# Side-chain replacements in a minibinder against AlkB

The target was the alpha-ketoglutarate-dependent dioxygenase AlkB from Fluviicola sp.

Target sequence: MLQFPNAQLYFQTDFLSREESNELYQYLIAAMPWENQQITLFGKTFPCPRLEAFFAADGLTYGYSGNRLTTNSFTPVLAALKKRVEEKAGTDFNAVLVNYYRDGNDSNGWHADNEKELGKNPIIASVSLGETRRFDLKHNSLDLKKQFYLSAGSLLIMAGETQHFWKHQLPKSKKVTTGRINLTFRKIK

Starting binder sequence: MDVYEKMEKVYDKFSNAVDLLQKEYGFDTGFSPEQMKEIAKEGVKEIKDDEEIREFFLELLKVLQ

Predicted starting complex, target first:
Amino acid sequence: MLQFPNAQLYFQTDFLSREESNELYQYLIAAMPWENQQITLFGKTFPCPRLEAFFAADGLTYGYSGNRLTTNSFTPVLAALKKRVEEKAGTDFNAVLVNYYRDGNDSNGWHADNEKELGKNPIIASVSLGETRRFDLKHNSLDLKKQFYLSAGSLLIMAGETQHFWKHQLPKSKKVTTGRINLTFRKIK
Amino acid sequence: MDVYEKMEKVYDKFSNAVDLLQKEYGFDTGFSPEQMKEIAKEGVKEIKDDEEIREFFLELLKVLQ
């Protein structure tokens, strides 16, 4: 666990073996029901700079706030991965958002995973596959920034007060020409 | 300083406005400079009563010329 003000972070570079991560990456590229979410701002519509697929436990009636993605049932592959992530995180999860960054032109801007439906002090577990991408954390009020390079097979867990005091992003990169998949496991309350 | 670095400085200066826009409208700092220019133009037109948000979009337009 890394010690930063108002954060609890766990980062493991070898959560999946190289072989496991490559196989899972190729499988998910072909198998995921990718959507390109459209965001309406001031009466105009803009495509999100990434592709997404959302999965949640059967019977979960949660409409992810601001999310217009189809809710899919967990598949055996995603359920197996979920169980492995739960052992490391010390909690159960009931949803996963899968993001596909096709190349360095795709990104995810500054945000926190702090929707009401995630409850107080959510545990967020992120598995990375494919291309290594830089992941930035910025404290909301202190002049503190941290960077991670999220390589294939790595696991990042954000817990405690992290989503209340820190934002994160996956910035664009002109150097990156290959794709990255991120699976972000969540517990919807 | 390239356009992305200039945009980041504006986001840092107006962090409260960015937070509000993200929560209320789904605003994403990851939009391209061209998309962000269009968003900022429409934001200035639509948001008349919040000086901080208007100033944020005006500063973005300056760096996105």
């Amino acid at each position: 666990m890394l010690q930063f003000p108002n954060a609890q972070l766990y980062f493991q570079t070898d959560f999946l073996s190289r072989e496991e991560s490559n196989e899972l990456y190729q499988y998910l590229i072909a198998a995921m029901p990718w959507e390109n979410q459209q965001i309406t701002l001031f009466g105009k519509t803009f495509p999100c700079p990434r592709l997404e697929a959302f999965f949640a436990a059967d019977g979960l009636t949660y409409g992810y706030s601001g999310n217009r993605l189809t809710t899919n049932s967990f598949t055996p592959v995603l359920a197996a991965l979920k169980k492995r992530v739960e052992e490391k995180a010390g909690t159960d999860f009931n949803a996963v958002l899968v993001n596909y960054y096709r190349d360095g032109n795709d990104s995810n801007g500054w945000h926190a995973d702090n929707e009401k439906e995630l409850g107080k002090n959510p545990i967020i577990a992120s598995v990375s596959l494919g291309e290594t991408r830089r992941f930035d954390l910025k404290h909301n009020s202190l002049d503190l920034k941290k960077q991670f390079y999220l390589s294939a097979g790595s696991l990042l867990i954000m817990a405690g007060e992290t989503q209340h005091f820190w934002k994160h992003q996956l910035p664009k990169s002109k150097k990156v020409t290959t794709g990255r998949i991120n699976l972000t496991f969540r517990k919807i309350k | 300083m390239d356009v992305y670095e200039k945009m980041e400085k504006v986001y840092d200066k107006f962090s409260n406005a960015v937070d509000l826009l993200q929560k209320e409208y789904g605003f994403d700092t990851g939009f391209s400079p061209e998309q962000m220019k269009e968003i900022a133009k429409e934001g200035v037109k639509e948001i008349k009563d919040d000086e901080e948000i208007r100033e944020f979009f005006l500063e973005l337009l300056k760096v996105l010329q």

None of these binders was made or assayed; all structures and binding effects are predictions.

## Round 1: T29->L

Binder T29, in the loop after helix 2, was hydrogen-bonded to the backbone of target W110. With T29->L, predicted binding was greatly diminished, and the starting design remained the current lead.

Leucine rested against W110 without the hydrogen bond, while binder Y4 and G30 lost their contacts with target K172, and binder D12 its salt bridge to target K145. The threonine hydroxyl probably positioned the loop in a way leucine could not.

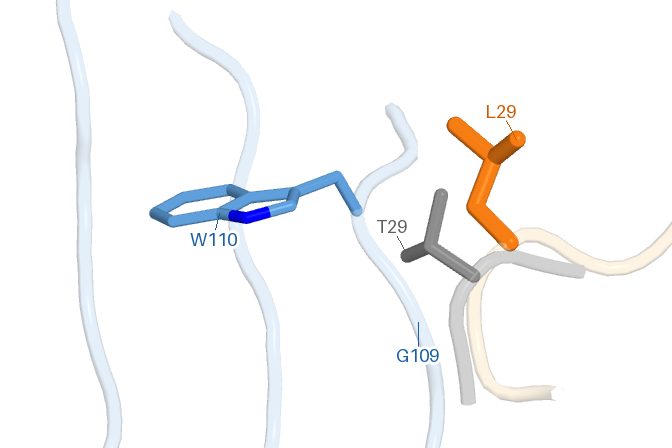
T29->L near target G109 and W110, with the old side chain gray, the new one orange and target residues blue. Only one of the repeated predictions is pictured each time, with dashes for its possible hydrogen bonds; a bond that most other predictions lack is treated as absent in the text.

## Round 2: Q35->F

Binder Q35, in helix 3, lay against target F46. According to the prediction, Q35->F made the binder no better or worse at holding the target, so glutamine stayed.

Phenylalanine kept the F46 contact and also reached target P47. Covering more nonpolar surface here apparently added little.

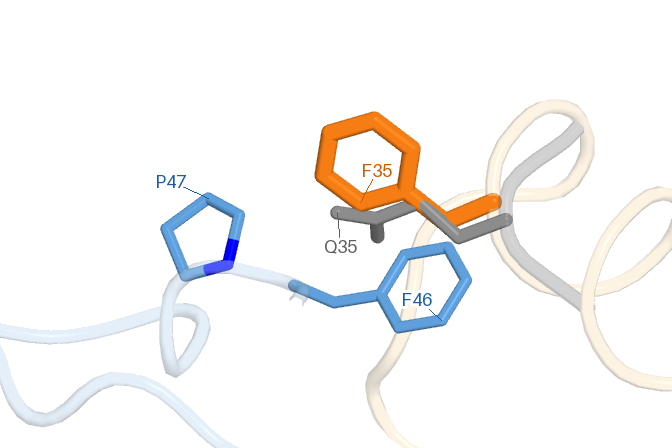
Q35->F beside target F46 and P47.

## Round 3: D28->E

Binder loop residue D28 formed a salt bridge with target R50 and a hydrogen bond to the backbone of target G109. When D28->E was modeled, it appeared to enhance binding, and the variant became the current lead.

Glutamate kept the salt bridge, gave up the hydrogen bond and packed against target P49. Its extra methylene may have let it meet the proline while still presenting a negative charge to the arginine.

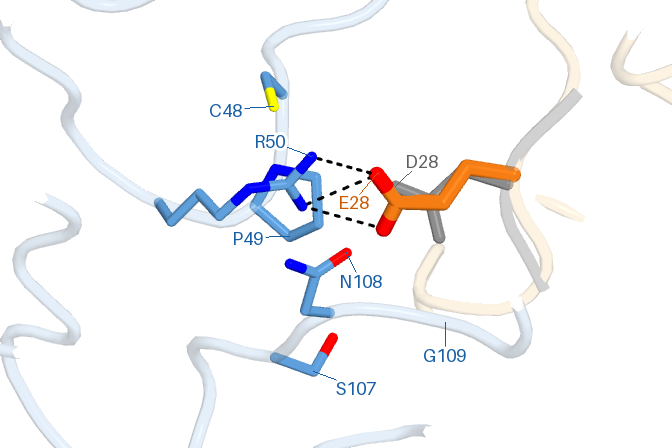
D28->E with target P49, R50, G109 and their neighbors.

## Round 4: F57->I

Binder F57, in helix 4, packed against target F42, a loop residue. The computed verdict on F57->I was a probable large impairment, and the replacement was dropped.

The variant could not be placed reliably on the target, so its contacts were unknown. Branched isoleucine may have been a poor substitute for a flat ring, either against F42 or within the binder's own fold.

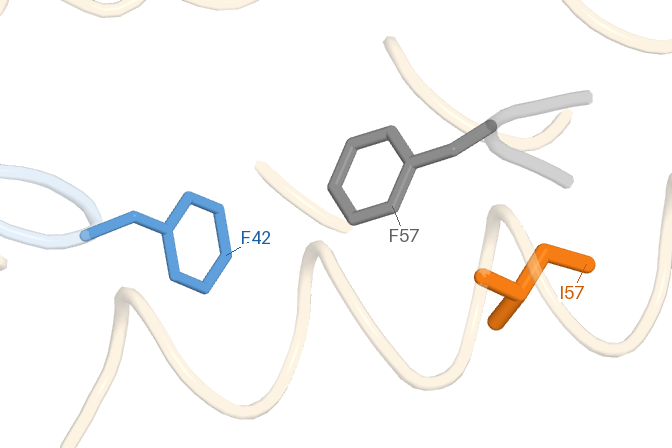
F57->I near target F42, with the variant laid onto the earlier design's pose.

## Round 5: Y25->I and G43->I

Binder Y25, in helix 2, also packed against target F42, which binder G43, in helix 3, only grazed. Per the model, Y25->I with G43->I probably lowered affinity sharply, and neither was kept.

No dependable bound arrangement emerged. Removing the tyrosine ring or adding bulk at the glycine could each have spoiled the space around F42, but their effects could not be separated.

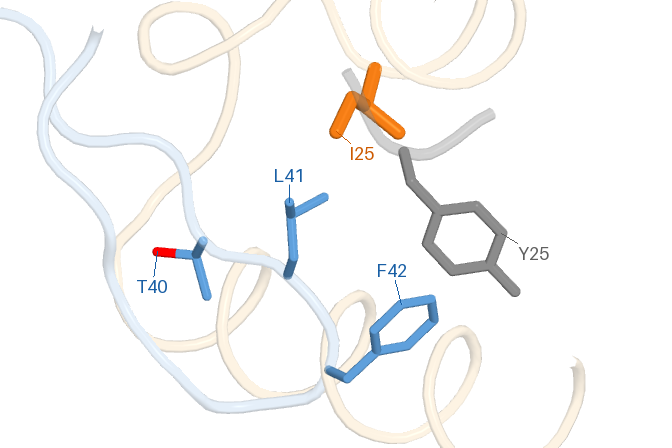
Y25->I near target T40, L41 and F42, with the variant superimposed on the earlier design's pose.

## Round 6: E42->L

Binder E42, in helix 3, lay against target F42 and K44 and formed a salt bridge with the lysine. Applied to this binder, E42->L was predicted to be beneficial for binding, and it joined E28 in the current lead.

Leucine packed against both target residues, although the salt bridge was gone and binder I39 lost its contact with target F42. A nonpolar side chain likely suited the ring and the lysine's hydrocarbon stem well enough to outweigh those losses.

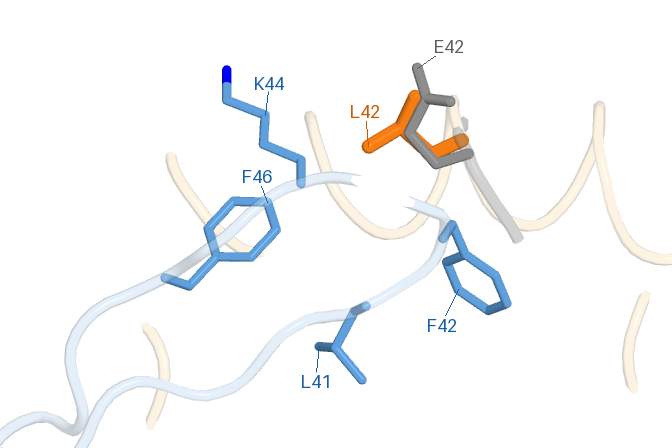
E42->L among target L41, F42, K44 and F46.

## Round 7: E8->F and I39->L

Binder E8, in helix 1, hydrogen-bonded to target W110 and Q169 and rested on the tryptophan. Binder I39, in helix 3, contacted target L41 and F46. When E8->F and I39->L were examined together, predicted binding was much diminished, and both were discarded.

The binder shifted on the target. Its F8 only brushed Q169, while its L39 met target L41, F42 and F46. Losing the glutamate's hydrogen bonds was a plausible cause, though neither replacement was tried alone.

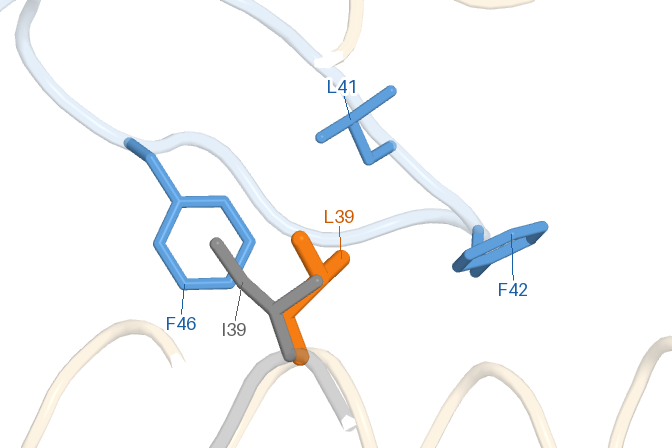
I39->L beside target L41, F42 and F46.

## Round 8: D12->N and Q22->H

Binder D12, in helix 1, formed salt bridges with target K138 and K145, and binder Q22, in helix 2, hydrogen-bonded to the backbone of target W110. According to the prediction, D12->N with Q22->H made the binder worse at holding the target, so the current lead stood.

N12 managed only a hydrogen bond to K138, and H22 made glancing contact with target H111. The missing charge, the missing backbone bond or both could have been responsible.

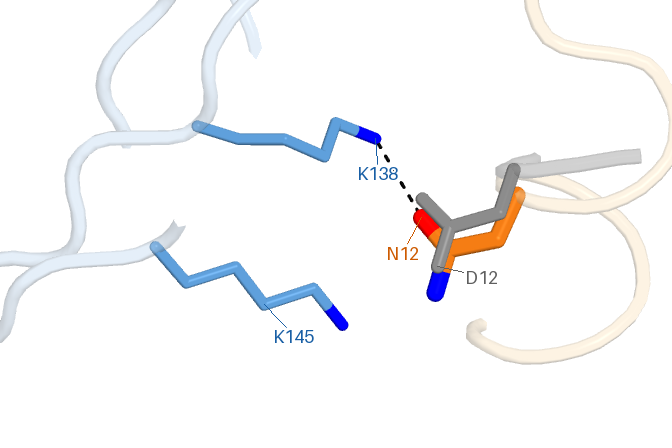
D12->N with target K138 and K145.

## Round 9: F27->M

Binder loop residue F27 made only marginal contact with target L41. Once modeled, F27->M appeared to impair binding severely, and phenylalanine was retained.

Methionine found no lasting target contact, the binder's placement changed, and binder F31 came away from L41. The ring may have braced the loop, which would explain why a residue with so little direct contact mattered.

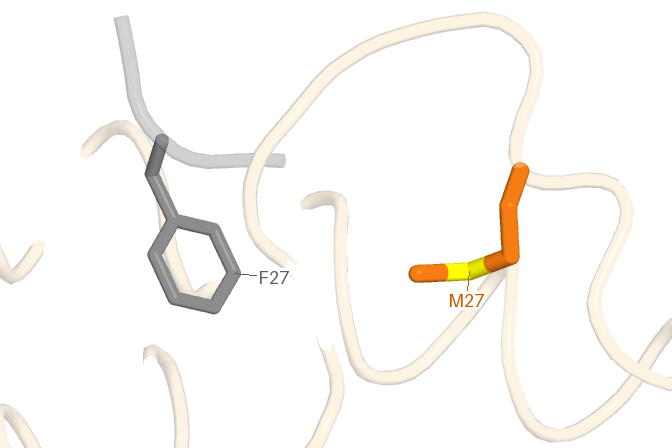
F27->M, with the old binder laid onto the new pose and no target residue near enough to be drawn.

## Round 10: E24->K and E46->N

Binder E24, in helix 2, had no consistent target contact, while binder E46, in helix 3, lay against target F42. The computed verdict on E24->K with E46->N was a probable improvement, and both entered the current lead.

K24 likewise had no settled partner, N46 still met F42, and binder F27 now packed against target L41. A neutral amide may have suited the target's ring better than a carboxylate, or the charge changes may have steadied the binder. Neither replacement could be credited alone.

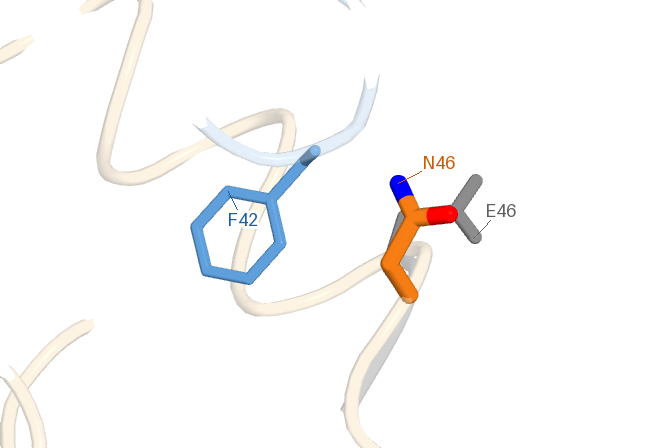
E46->N beside target F42.

## Round 11: D12->E and I47->V

Binder D12 paired with target K138 and K145, and binder I47, in the loop after helix 3, touched target F42. Per the model, D12->E with I47->V probably left affinity about where it was, and the pair was not adopted.

E12 bridged only to K145, and V47 still reached F42. Preserving the charge at one site and the nonpolar character at the other seemed sufficient, although opposing effects could have canceled.

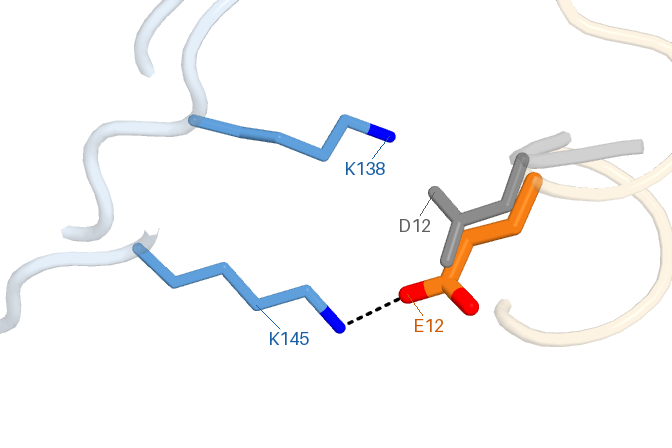
D12->E near target K138 and K145.

## Round 12: D12->E

Binder D12, the partner of target K138 and K145, was next replaced alone. D12->E was predicted to be neutral for binding, and aspartate stayed.

Glutamate again kept only the K145 salt bridge. This suggested that the acid's exact length mattered little, and that I47->V had also been close to neutral.

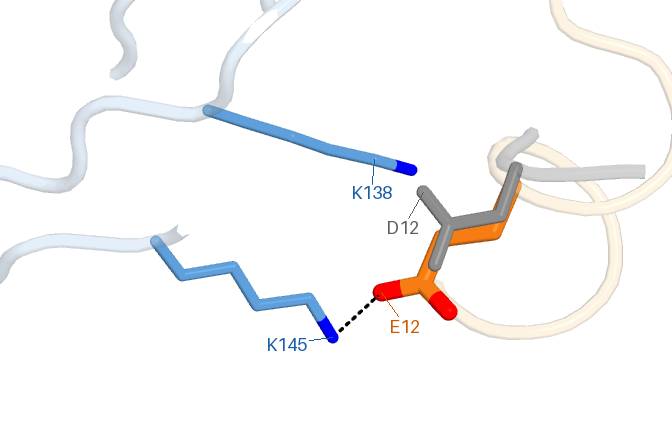
The single replacement D12->E with target K138 and K145.

## Round 13: Y4->E

Binder Y4, in helix 1, lay against target K172 and K174. Predicted binding was essentially unaffected by Y4->E, and the current lead was unchanged.

Glutamate only skimmed the lysines, and binder E8 lost its hydrogen bond to target Q169. No salt bridge formed, though a diffuse attraction to the positive charges may have offset the lost packing.

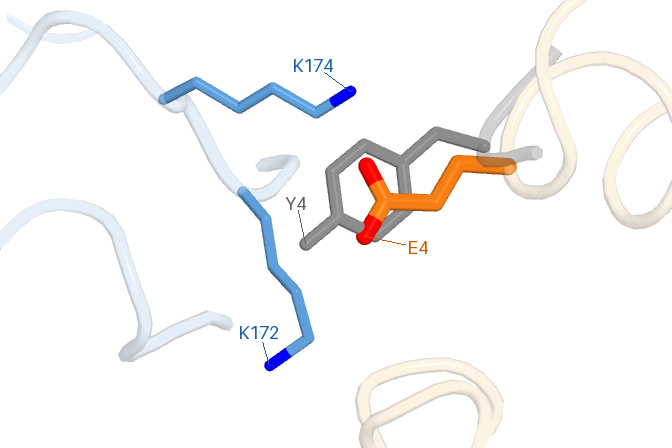
Y4->E beside target K172 and K174.

## Round 14: L42->K

In the current lead, binder L42 packed against target F42, K44 and F46. According to the prediction, L42->K made the binder far worse at holding the target, and it was set aside.

The variant had no trustworthy placement from which to read contacts. A positive charge was probably unwelcome among the aromatic rings and next to the target's own K44.

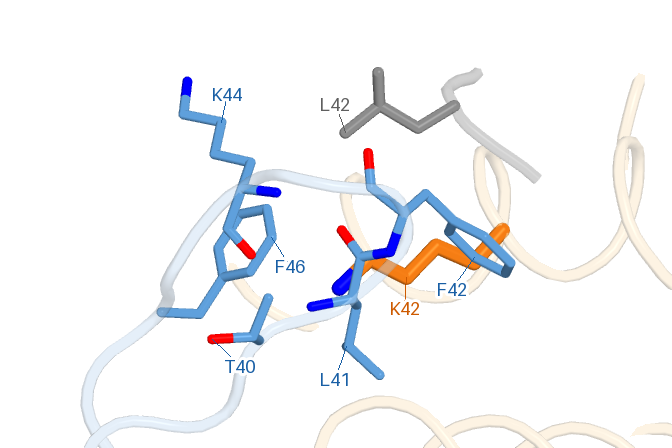
L42->K near target L41, F42, K44 and F46, with the variant overlaid on the earlier design's pose.

## Round 15: L42->F

Binder L42, set against target F42, K44 and F46, was then exchanged for an aromatic residue. As modeled, L42->F appeared to impair binding heavily, so leucine remained.

The new ring met target F42 and K44 but not F46. Binder Y4, E8 and D12 also lost their contacts with target K172, Q169 and K145, respectively. Being nonpolar was apparently not enough, and the larger ring may have disturbed the fit as far away as helix 1.

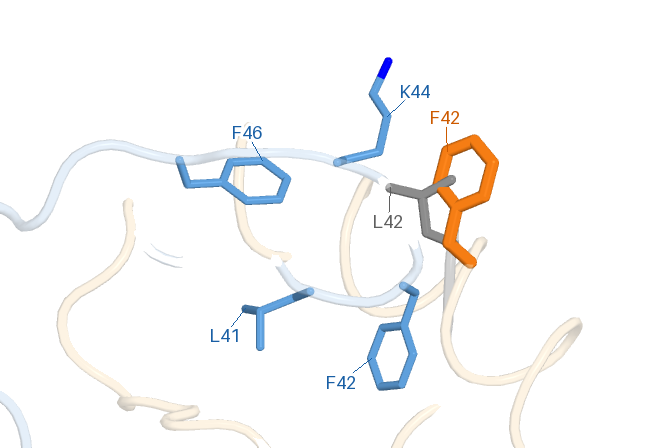
L42->F among target L41, F42, K44 and F46.

## Round 16: I39->V and L42->N

Binder I39 contacted target L41 and F46, and binder L42 contacted target F42, K44 and F46. The computed verdict on I39->V with L42->N was a probable severe impairment, and neither was carried forward.

V39 kept its partners and added target F42, but N42 scarcely reached F42 and K44. Binder F27 and E28 lost their packing against target L41 and G109, respectively. Polar asparagine seemed the likelier cause, given the other results at this position, but valine could have contributed.

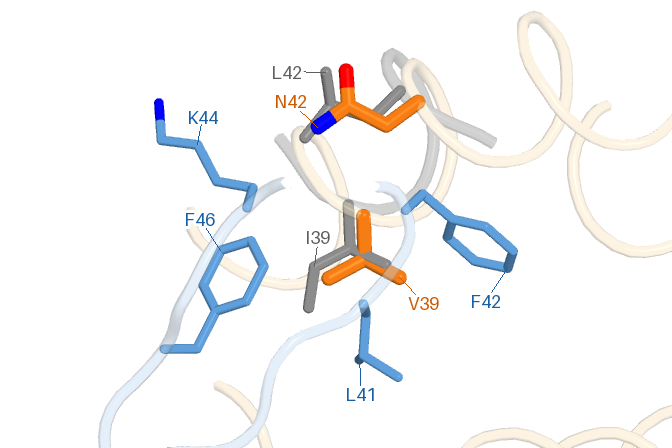
I39->V and L42->N with target L41, F42, K44 and F46.

## Round 17: F57->A

Binder F57, resting against target F42, was cut back to alanine. Per the model, F57->A probably lowered affinity, and phenylalanine was kept.

Alanine made no persistent target contact, and binder E28 no longer packed against target G109. Both replacements at position 57 pointed to a need for the ring. Alanine cost less than isoleucine had in an earlier lead, a difference the contacts did not explain.

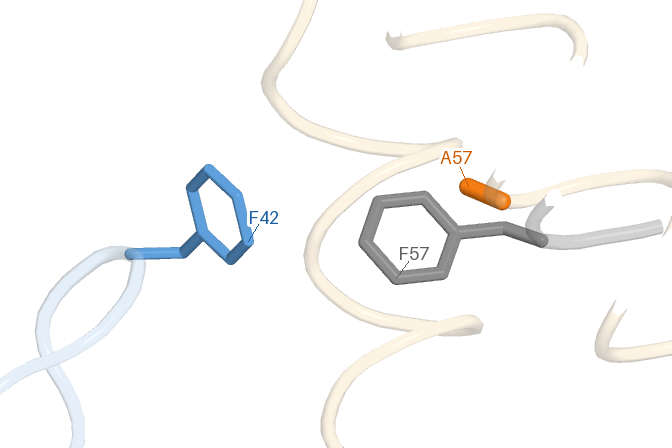
F57->A beside target F42.

## The resulting design and what the target favors

The best design was the lead from round 10, carrying E24->K, D28->E, E42->L and E46->N. It was predicted to bind far better than the starting design, and its interface was modeled with confidence.

Final binder sequence: MDVYEKMEKVYDKFSNAVDLLQKKYGFETGFSPEQMKEIAKLGVKNIKDDEEIREFFLELLKVLQ

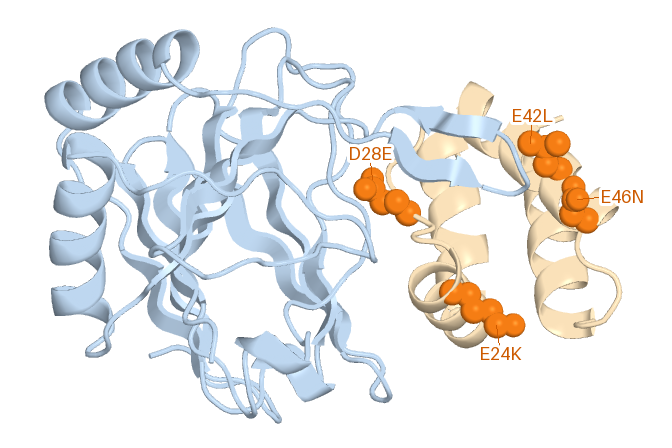
The whole final complex, with the target pale blue, the binder pale orange and side chains that differ from the start as orange spheres.

The predictions favored a largely nonpolar cradle for target L41, F42 and F46. Binder Y25, L42, N46, I47 and F57 surrounded F42, while binder F27 met L41, and binder F31 and I39 covered both L41 and F46. Leucine was the best residue tried at binder position 42, and phenylalanine was preferred at 27 and 57. Neutral N46 was favored in combination with K24.

Around that cradle, the favored design matched acids to target bases: binder E28 to R50, D12 to K138 and K145, and the unvaried D19 to K167. Glutamate was preferred to aspartate at 28, whereas either served at 12. Binder E8, Q22 and T29 supplied hydrogen bonds to target W110, although only T29 was probed alone. Binder positions 4, 35 and 47 tolerated the replacements tried without gain.

The predictions argued against a charge or a bulky ring at binder position 42, against removing the rings at 27 and 57, and against trading the hydroxyl at 29 for nonpolar bulk. More tentatively, because the evidence came from paired replacements, they disfavored neutralizing D12, giving up the hydrogen bonds of E8 and Q22, and placing isoleucine at 25 and 43.